User: A loop proline, ringed by binder side chains, marks this site on a DUF2188 domain-containing protein from Lysobacter. How does the minibinder sit there?

Target: MLWYYVAPFVDDKWNILFEDQPRPYVYDSQEEALKAAHEAARSYTKKHKAPSGVRTREGDRWRDDGTYGED

Starting binder: GVTLPATATVKPDDDPNEVTVEIPGYPPETFDVPASKREVTLMNKKPTDDPDEYDAVIFKVVIDDDGNATAVKLKEVRQRYPR

Folding the sequences together gives this model.
Amino acid sequence: MLWYYVAPFVDDKWNILFEDQPRPYVYDSQEEALKAAHEAARSYTKKHKAPSGVRTREGDRWRDDGTYGED
Amino acid sequence: GVTLPATATVKPDDDPNEVTVEIPGYPPETFDVPASKREVTLMNKKPTDDPDEYDAVIFKVVIDDDGNATAVKLKEVRQRYPR
Repeated sequence: MLWYYVAPFVDDKWNILFEDQPRPYVYDSQEEALKAAHEAARSYTKKHKAPSGVRTREGDRWRDDGTYGED
Repeated sequence: GVTLPATATVKPDDDPNEVTVEIPGYPPETFDVPASKREVTLMNKKPTDDPDEYDAVIFKVVIDDDGNATAVKLKEVRQRYPR
């Protein structure tokens, strides 16, 4: 199962990490980054017929924010 | 900030636009910009001597109604990969 990680970036911005690499998009808020991460995970599952999920940074921990393709 | 040389290839239908931005000292990259967006904030990165960090340039791309891309550098930073 592959995970999109929504993480704080610089200047109160947020970005997304996938397969240990930061994706190039930078978001003004966690909410915008989460929206984009869910769109990416949903598209990944549809294209690859494989489960995916979204995690977001919350303090010193990751929080699961949803999954796609789990039956 | 500083204007960066940028070009866009407008794709048909709902395919993402391909935008190339020239950033001195960074590897060349092509970015996919969703067709529904006219403005995005992006970063390009390069490695440092430390495998747990990278240098990044943050820039804004605006695509006008004619398909022309404008890119403006906002900031350069050194970041670490999250643990």

Expert: All structures and binding outcomes here are computed, and none has been measured. That proline is the target's P22. Nearby, T41 and M43 on the binder's fourth strand form backbone hydrogen bonds with target V26 and P24. The binder's sixth strand meets target F9, V10 and D11, and its tail reaches target L17 and W62.

User: Do the mutations M43T, Y54I and I58R hurt binding?

Expert: Yes, predicted binding falls sharply. Binder M43 lies against target F9, P22, P24 and V26, while Y54 and I58 on the binder's fifth strand touch P22 and F9 respectively. The variant has no reliable pose, but smaller side chains and a new charge plausibly suit this nonpolar patch poorly. The starting design remains the current lead.

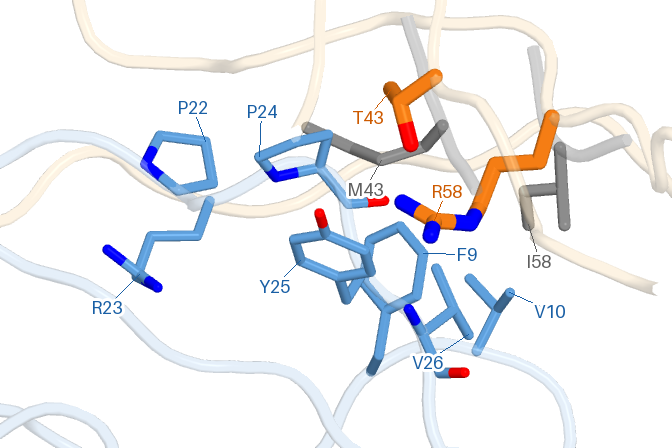
M43T and I58R laid onto the earlier pose near target F9, P22, P24 and V26, with old side chains gray, new ones orange and target residues blue. Here and below, any dashes link polar atoms that lie close in one sampled model; some don't hold up in repeat predictions, and the text doesn't count them.

User: Would V33H, P34V and L42K be a gain or a loss?

Expert: A large predicted loss. The binder's third-strand V33 grazes target Y25, its loop residue P34 rests on that ring, and its fourth-strand L42 covers target P24 and Y25. The variant cannot be placed confidently, so disruption of this cluster by polar groups is only an inference.

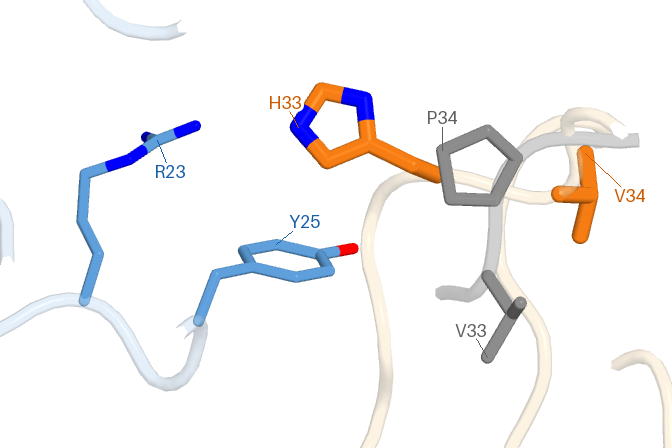
V33H and P34V laid onto the earlier pose beside target R23 and Y25.

User: Can F31L, L42M and Q79E be regarded as beneficial?

Expert: No, they are predicted to be detrimental. On the binder's third strand, L31 still meets target P24, and on the sixth, E79 keeps target F9 and adds V10. M42, however, only brushes target P24 and Y25. That looser fit may contribute, though this round cannot separate the mutations.

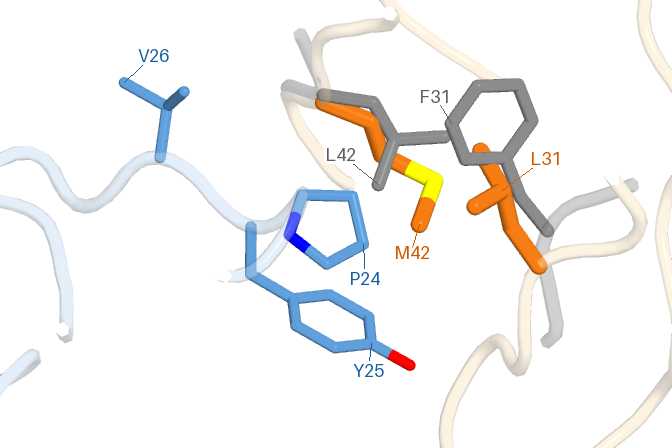
L42M and F31L beside target P24, Y25 and V26.

User: Tell me whether Y81L and P82A improve affinity.

Expert: No, predicted affinity is about steady, and neither is kept. In the binder's tail, Y81 rests on target P22, and P82 on target L17 and W62. Their smaller replacements only skim the surface, suggesting that the original tail contacts contribute little.

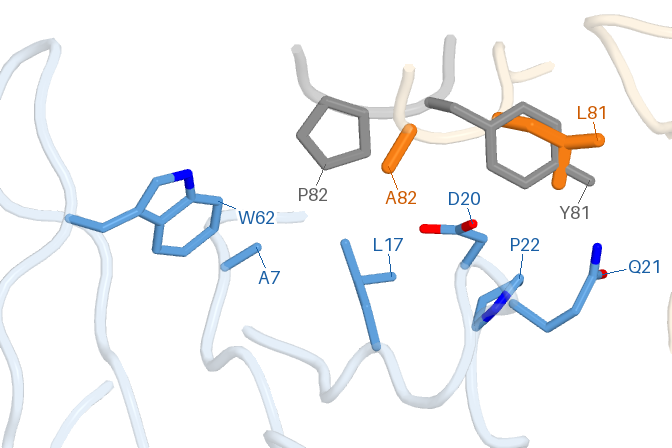
Y81L and P82A near target L17, D20, P22 and W62.

User: Suppose T41F and K75Y go in. What happens to binding?

Expert: Predicted binding decreases greatly. Binder F41 keeps the backbone bond to target V26 and also reaches K13 and D28, but binder M43 loses V26. On the sixth strand, Y75 touches target V10 and D11 without lysine's salt bridge to D11. Either bulk beside the paired backbones or the missing charge could be responsible.

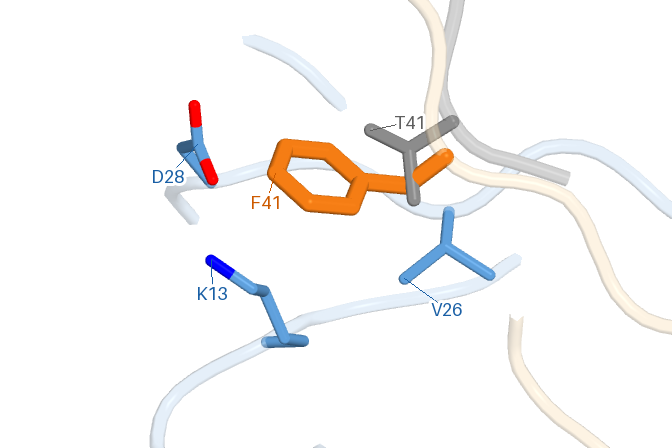
T41F among target K13, V26 and D28.

User: Were the binder to carry L42E and K45R, how would it fare?

Expert: Likely far worse than the current lead. Binder K45, on the fourth strand, hydrogen-bonds to target Q21 and leans on P22. Arginine preserves its charge, whereas glutamate puts a charge where leucine covers target P24 and Y25. L42E seems the likelier cause, although no dependable pose emerges.

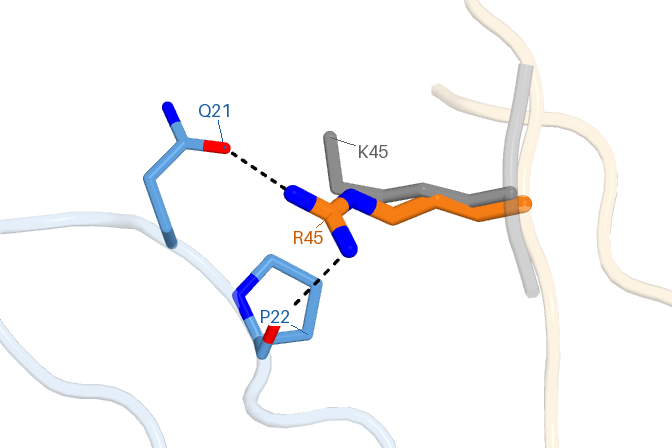
K45R beside target Q21 and P22.

User: Do L42A and I58K hurt binding?

Expert: Yes, severely, by the prediction. Alanine removes most of the side chain lying on target P24 and Y25, and lysine brings a charge toward target F9. Both could weaken hydrophobic packing, but the variant's placement is too uncertain to show it.

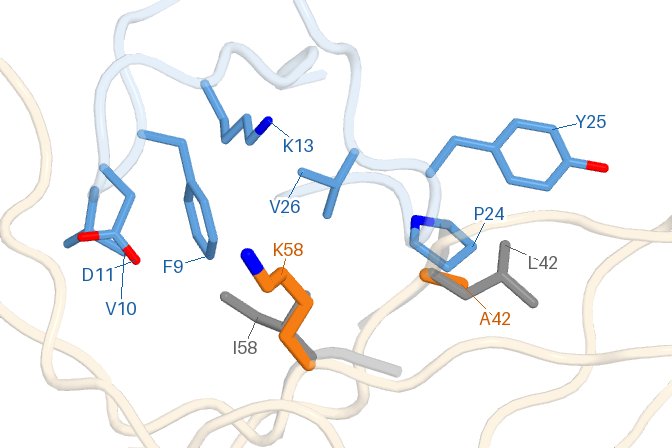
L42A and I58K near target F9, P24 and Y25.

User: Would F31W and L42M be a gain or a loss?

Expert: A predicted loss. Binder W31 still touches target P24, and M42 keeps target P24 and Y25, so the contacts offer no explanation. Both rounds with L42M fare worse, hinting that branched leucine fits better, but both also alter position 31.

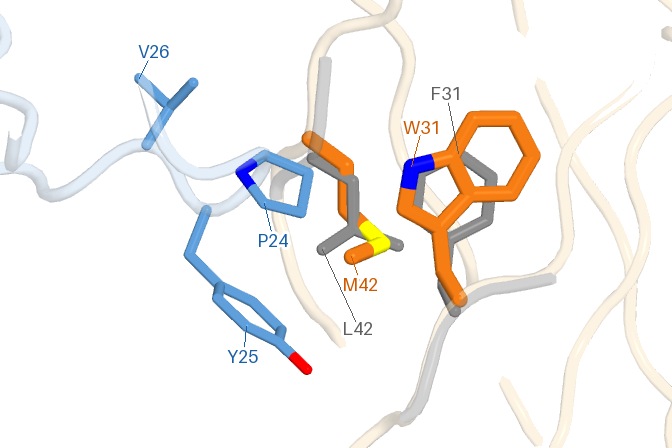
L42M and F31W beside target P24, Y25 and V26.

User: Can M43W and Y81H be considered beneficial?

Expert: No, they are predicted to be highly detrimental. With no trustworthy pose, I can only infer that tryptophan is too bulky for methionine's place among target F9, P22, P24 and V26. Histidine also makes the tail's ring beside target P22 more polar.

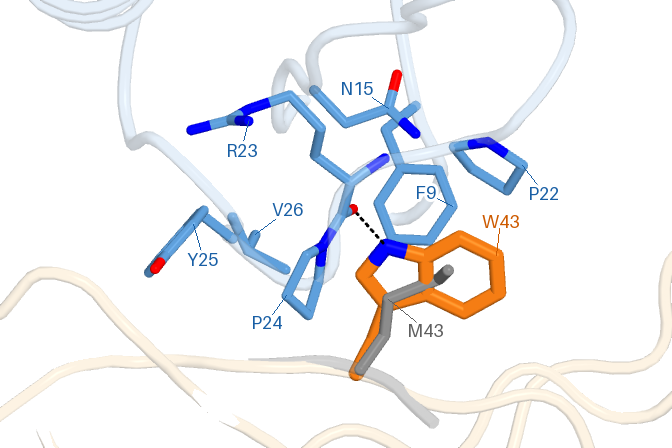
M43W among target F9, P22, P24 and V26.

User: Do F31L and K45R improve affinity?

Expert: No, computed affinity drops. Binder L31 keeps target P24, while R45 stays on target P22 but hydrogen-bonds to its backbone in place of Q21. Aromatic rings stack well on proline, so losing the ring at binder position 31 may matter, as may the shifted bond.

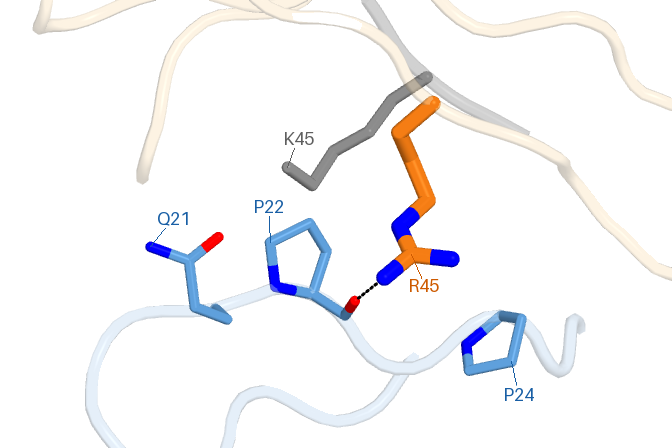
K45R near target Q21, P22 and P24.

User: What happens to binding with I58M, Y81F and P82R?

Expert: It is predicted to decrease steeply. The binder loses a branched side chain at target F9 and a hydroxyl near P22, and gains a charge by target L17 and W62. That charge looks ill-suited to nonpolar neighbors, but there is no convincing pose to confirm it.

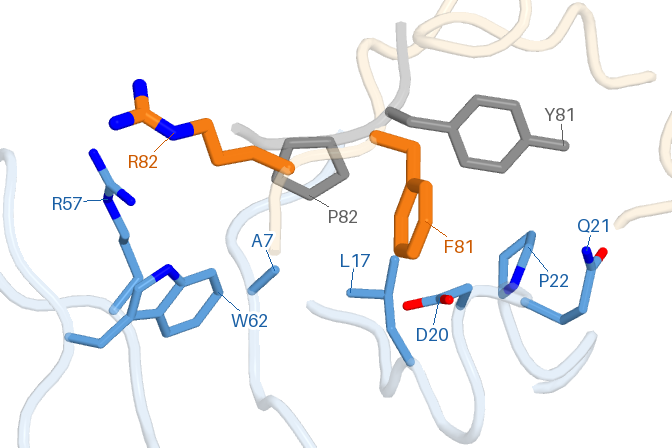
P82R and Y81F near target L17, P22, R57 and W62.

User: How would a binder carrying F31Y, K45R and V77T fare?

Expert: Likely better, and it becomes the current lead. Y31 keeps an aromatic ring on target P24, and R45 retains lysine's hydrogen bond to target Q21 and its contact with P22. On the sixth strand, T77 only grazes target V10, where valine sits snugly. These contacts don't explain the gain, and the credit belongs to the set.

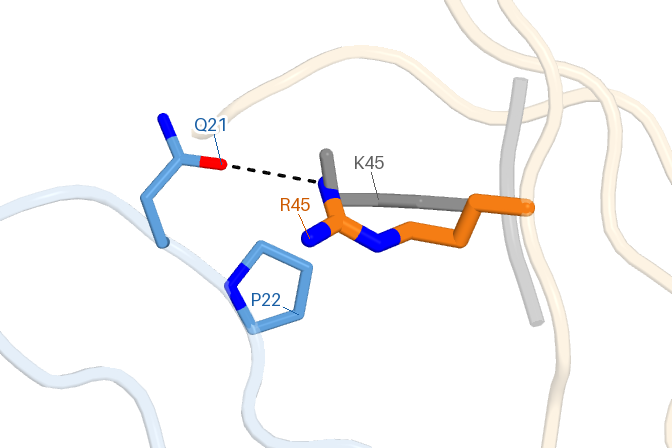
K45R next to target Q21 and P22.

User: Do D32E and R45D hurt binding?

Expert: Yes, modelled binding weakens. Third-strand E32 keeps the backbone hydrogen bond to target Y25. D45 still touches target P22 but loses the bond to Q21, perhaps because aspartate is too short. Added tail contacts with target W62 and R57 apparently don't compensate.

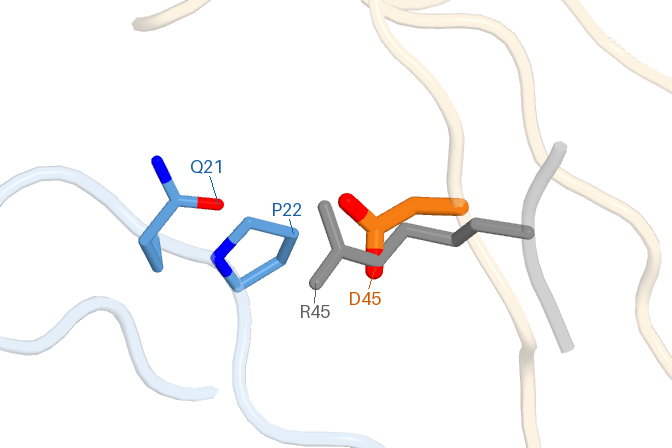
R45D beside target Q21 and P22.

User: Would I58L and K75Y be a gain or a loss?

Expert: Neither, in the prediction, so the current lead stands. Binder L58 keeps target F9 and adds K13. Y75 trades the salt bridge with target D11 for a hydrogen bond and leans on V10. This tolerance points toward T41F in the earlier K75Y round, though the backgrounds differ.

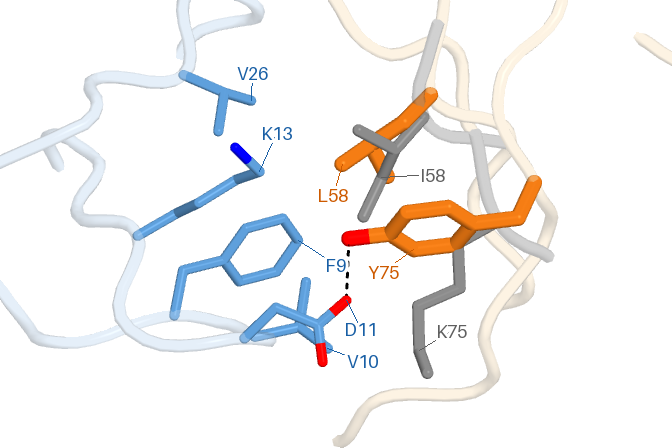
K75Y and I58L near target F9, V10, D11 and K13.

User: Can M43I and Y81T be regarded as beneficial?

Expert: No, the predicted harm is large, and no reliable pose is found. Isoleucine branches close to the backbone and may not reach across target F9, P22, P24 and V26 as methionine does. Threonine removes the ring on target P22, but leucine is tolerated there alongside P82A, making M43I the stronger suspect.

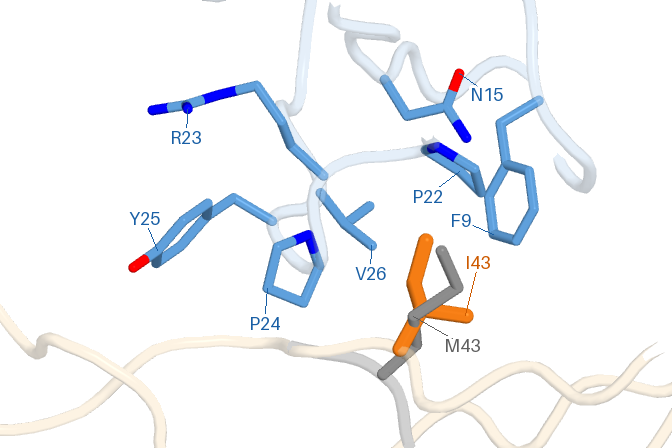
M43I among target F9, P22, P24 and V26.

User: Tell me whether E22T and P82L improve affinity.

Expert: Yes, predicted affinity improves, and both join the current lead. Binder P82 touches only target L17 in the preceding lead, while L82 spans L17 and W62, a natural setting for leucine. The binder's loop position 22 has no lasting target contact before or after, so P82L is the likelier contributor, though it isn't tested alone.

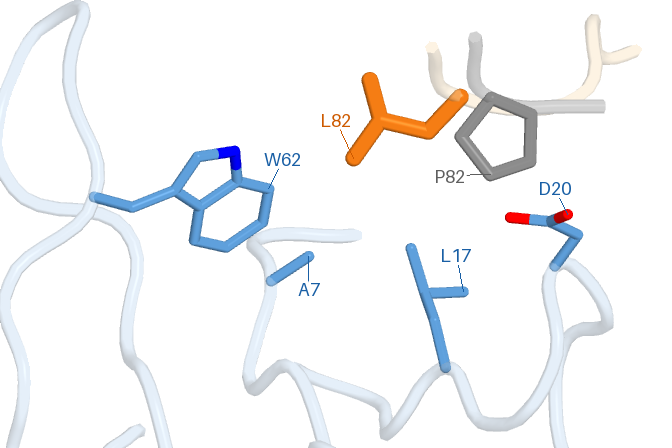
P82L near target A7, L17, D20 and W62.

User: Suppose Y81W and L82V go in. What happens?

Expert: Expected binding decreases sharply. W81 stays on target P22, while V82 keeps target W62 but leaves L17 for A7 and R57. Elsewhere, binder R45 loses its bond to target Q21, binder Y54 leaves P22, and binder Q79 moves from F9 to V10. The altered tail seems to unsettle the wider interface.

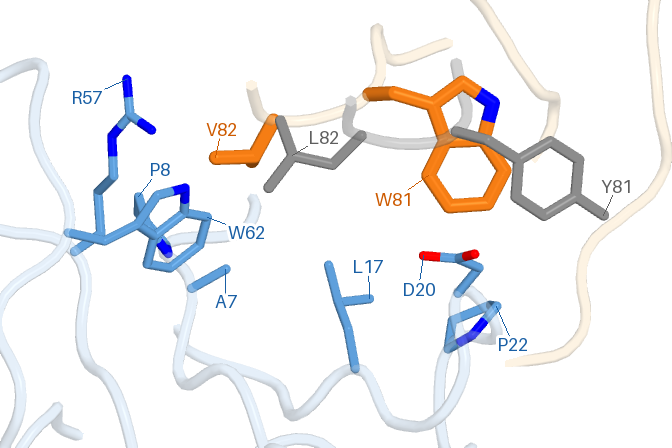
L82V and Y81W near target A7, L17, P22, R57 and W62.

User: Were the binder to carry M43L and Y54P, how would it fare?

Expert: Likely far worse than the current lead. L43 keeps the backbone bond to target P24 but misses V26, and P54 no longer holds target P22. Binder K75, Q79 and Y81 also lose packing, although L82 gains target R57. Proline may distort the fifth strand, so leucine's share is unclear.

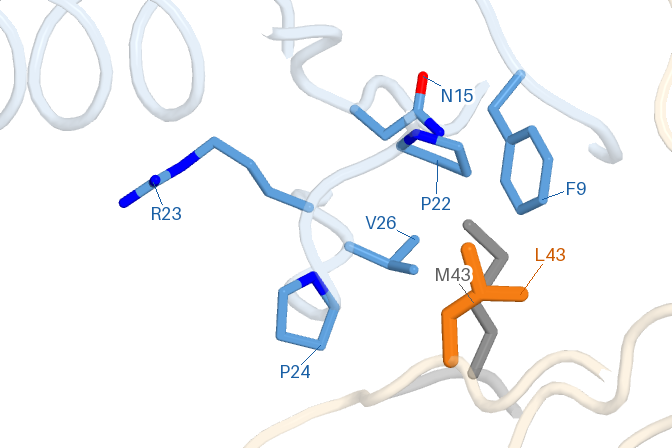
M43L among target F9, P22, P24 and V26.

User: Which design is best overall?

Expert: The one carrying E22T, F31Y, K45R, V77T and P82L. It is predicted to bind far better than the start, with a confidently modelled interface.

Final binder: GVTLPATATVKPDDDPNEVTVTIPGYPPETYDVPASKREVTLMNRKPTDDPDEYDAVIFKVVIDDDGNATAVKLKETRQRYLR

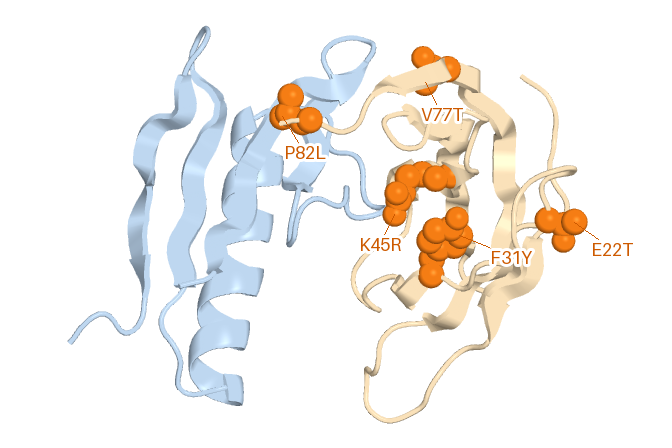
The whole final complex, with the target pale blue, the binder pale orange and side chains that differ from the start as orange spheres.

User: What does this target want from a binder?

Expert: The predictions favor a fourth strand whose backbone pairs with target P24 and V26. It carries a small T41, a nonpolar L42 on target Y25, and a long, flexible M43 spanning target F9, P22, P24 and V26. Around it, they favor aromatic rings at binder positions 31 and 54 against the target's prolines, a long hydrogen-bond donor at 45 for target Q21, isoleucine or leucine at 58 for target F9, and leucine at 82 for target L17 and W62. Binder position 75 can meet target D11 with lysine or, apparently, tyrosine.

Because the mutations come in groups, these preferences are inferences. The predictions argue against replacing binder L42 or M43, since every variant doing so fares worse. They also caution against bulk at 41, aspartate at 45, proline at 54, tryptophan at 81 paired with valine at 82, and positive charge at 58 or 82, where the target offers nonpolar surface.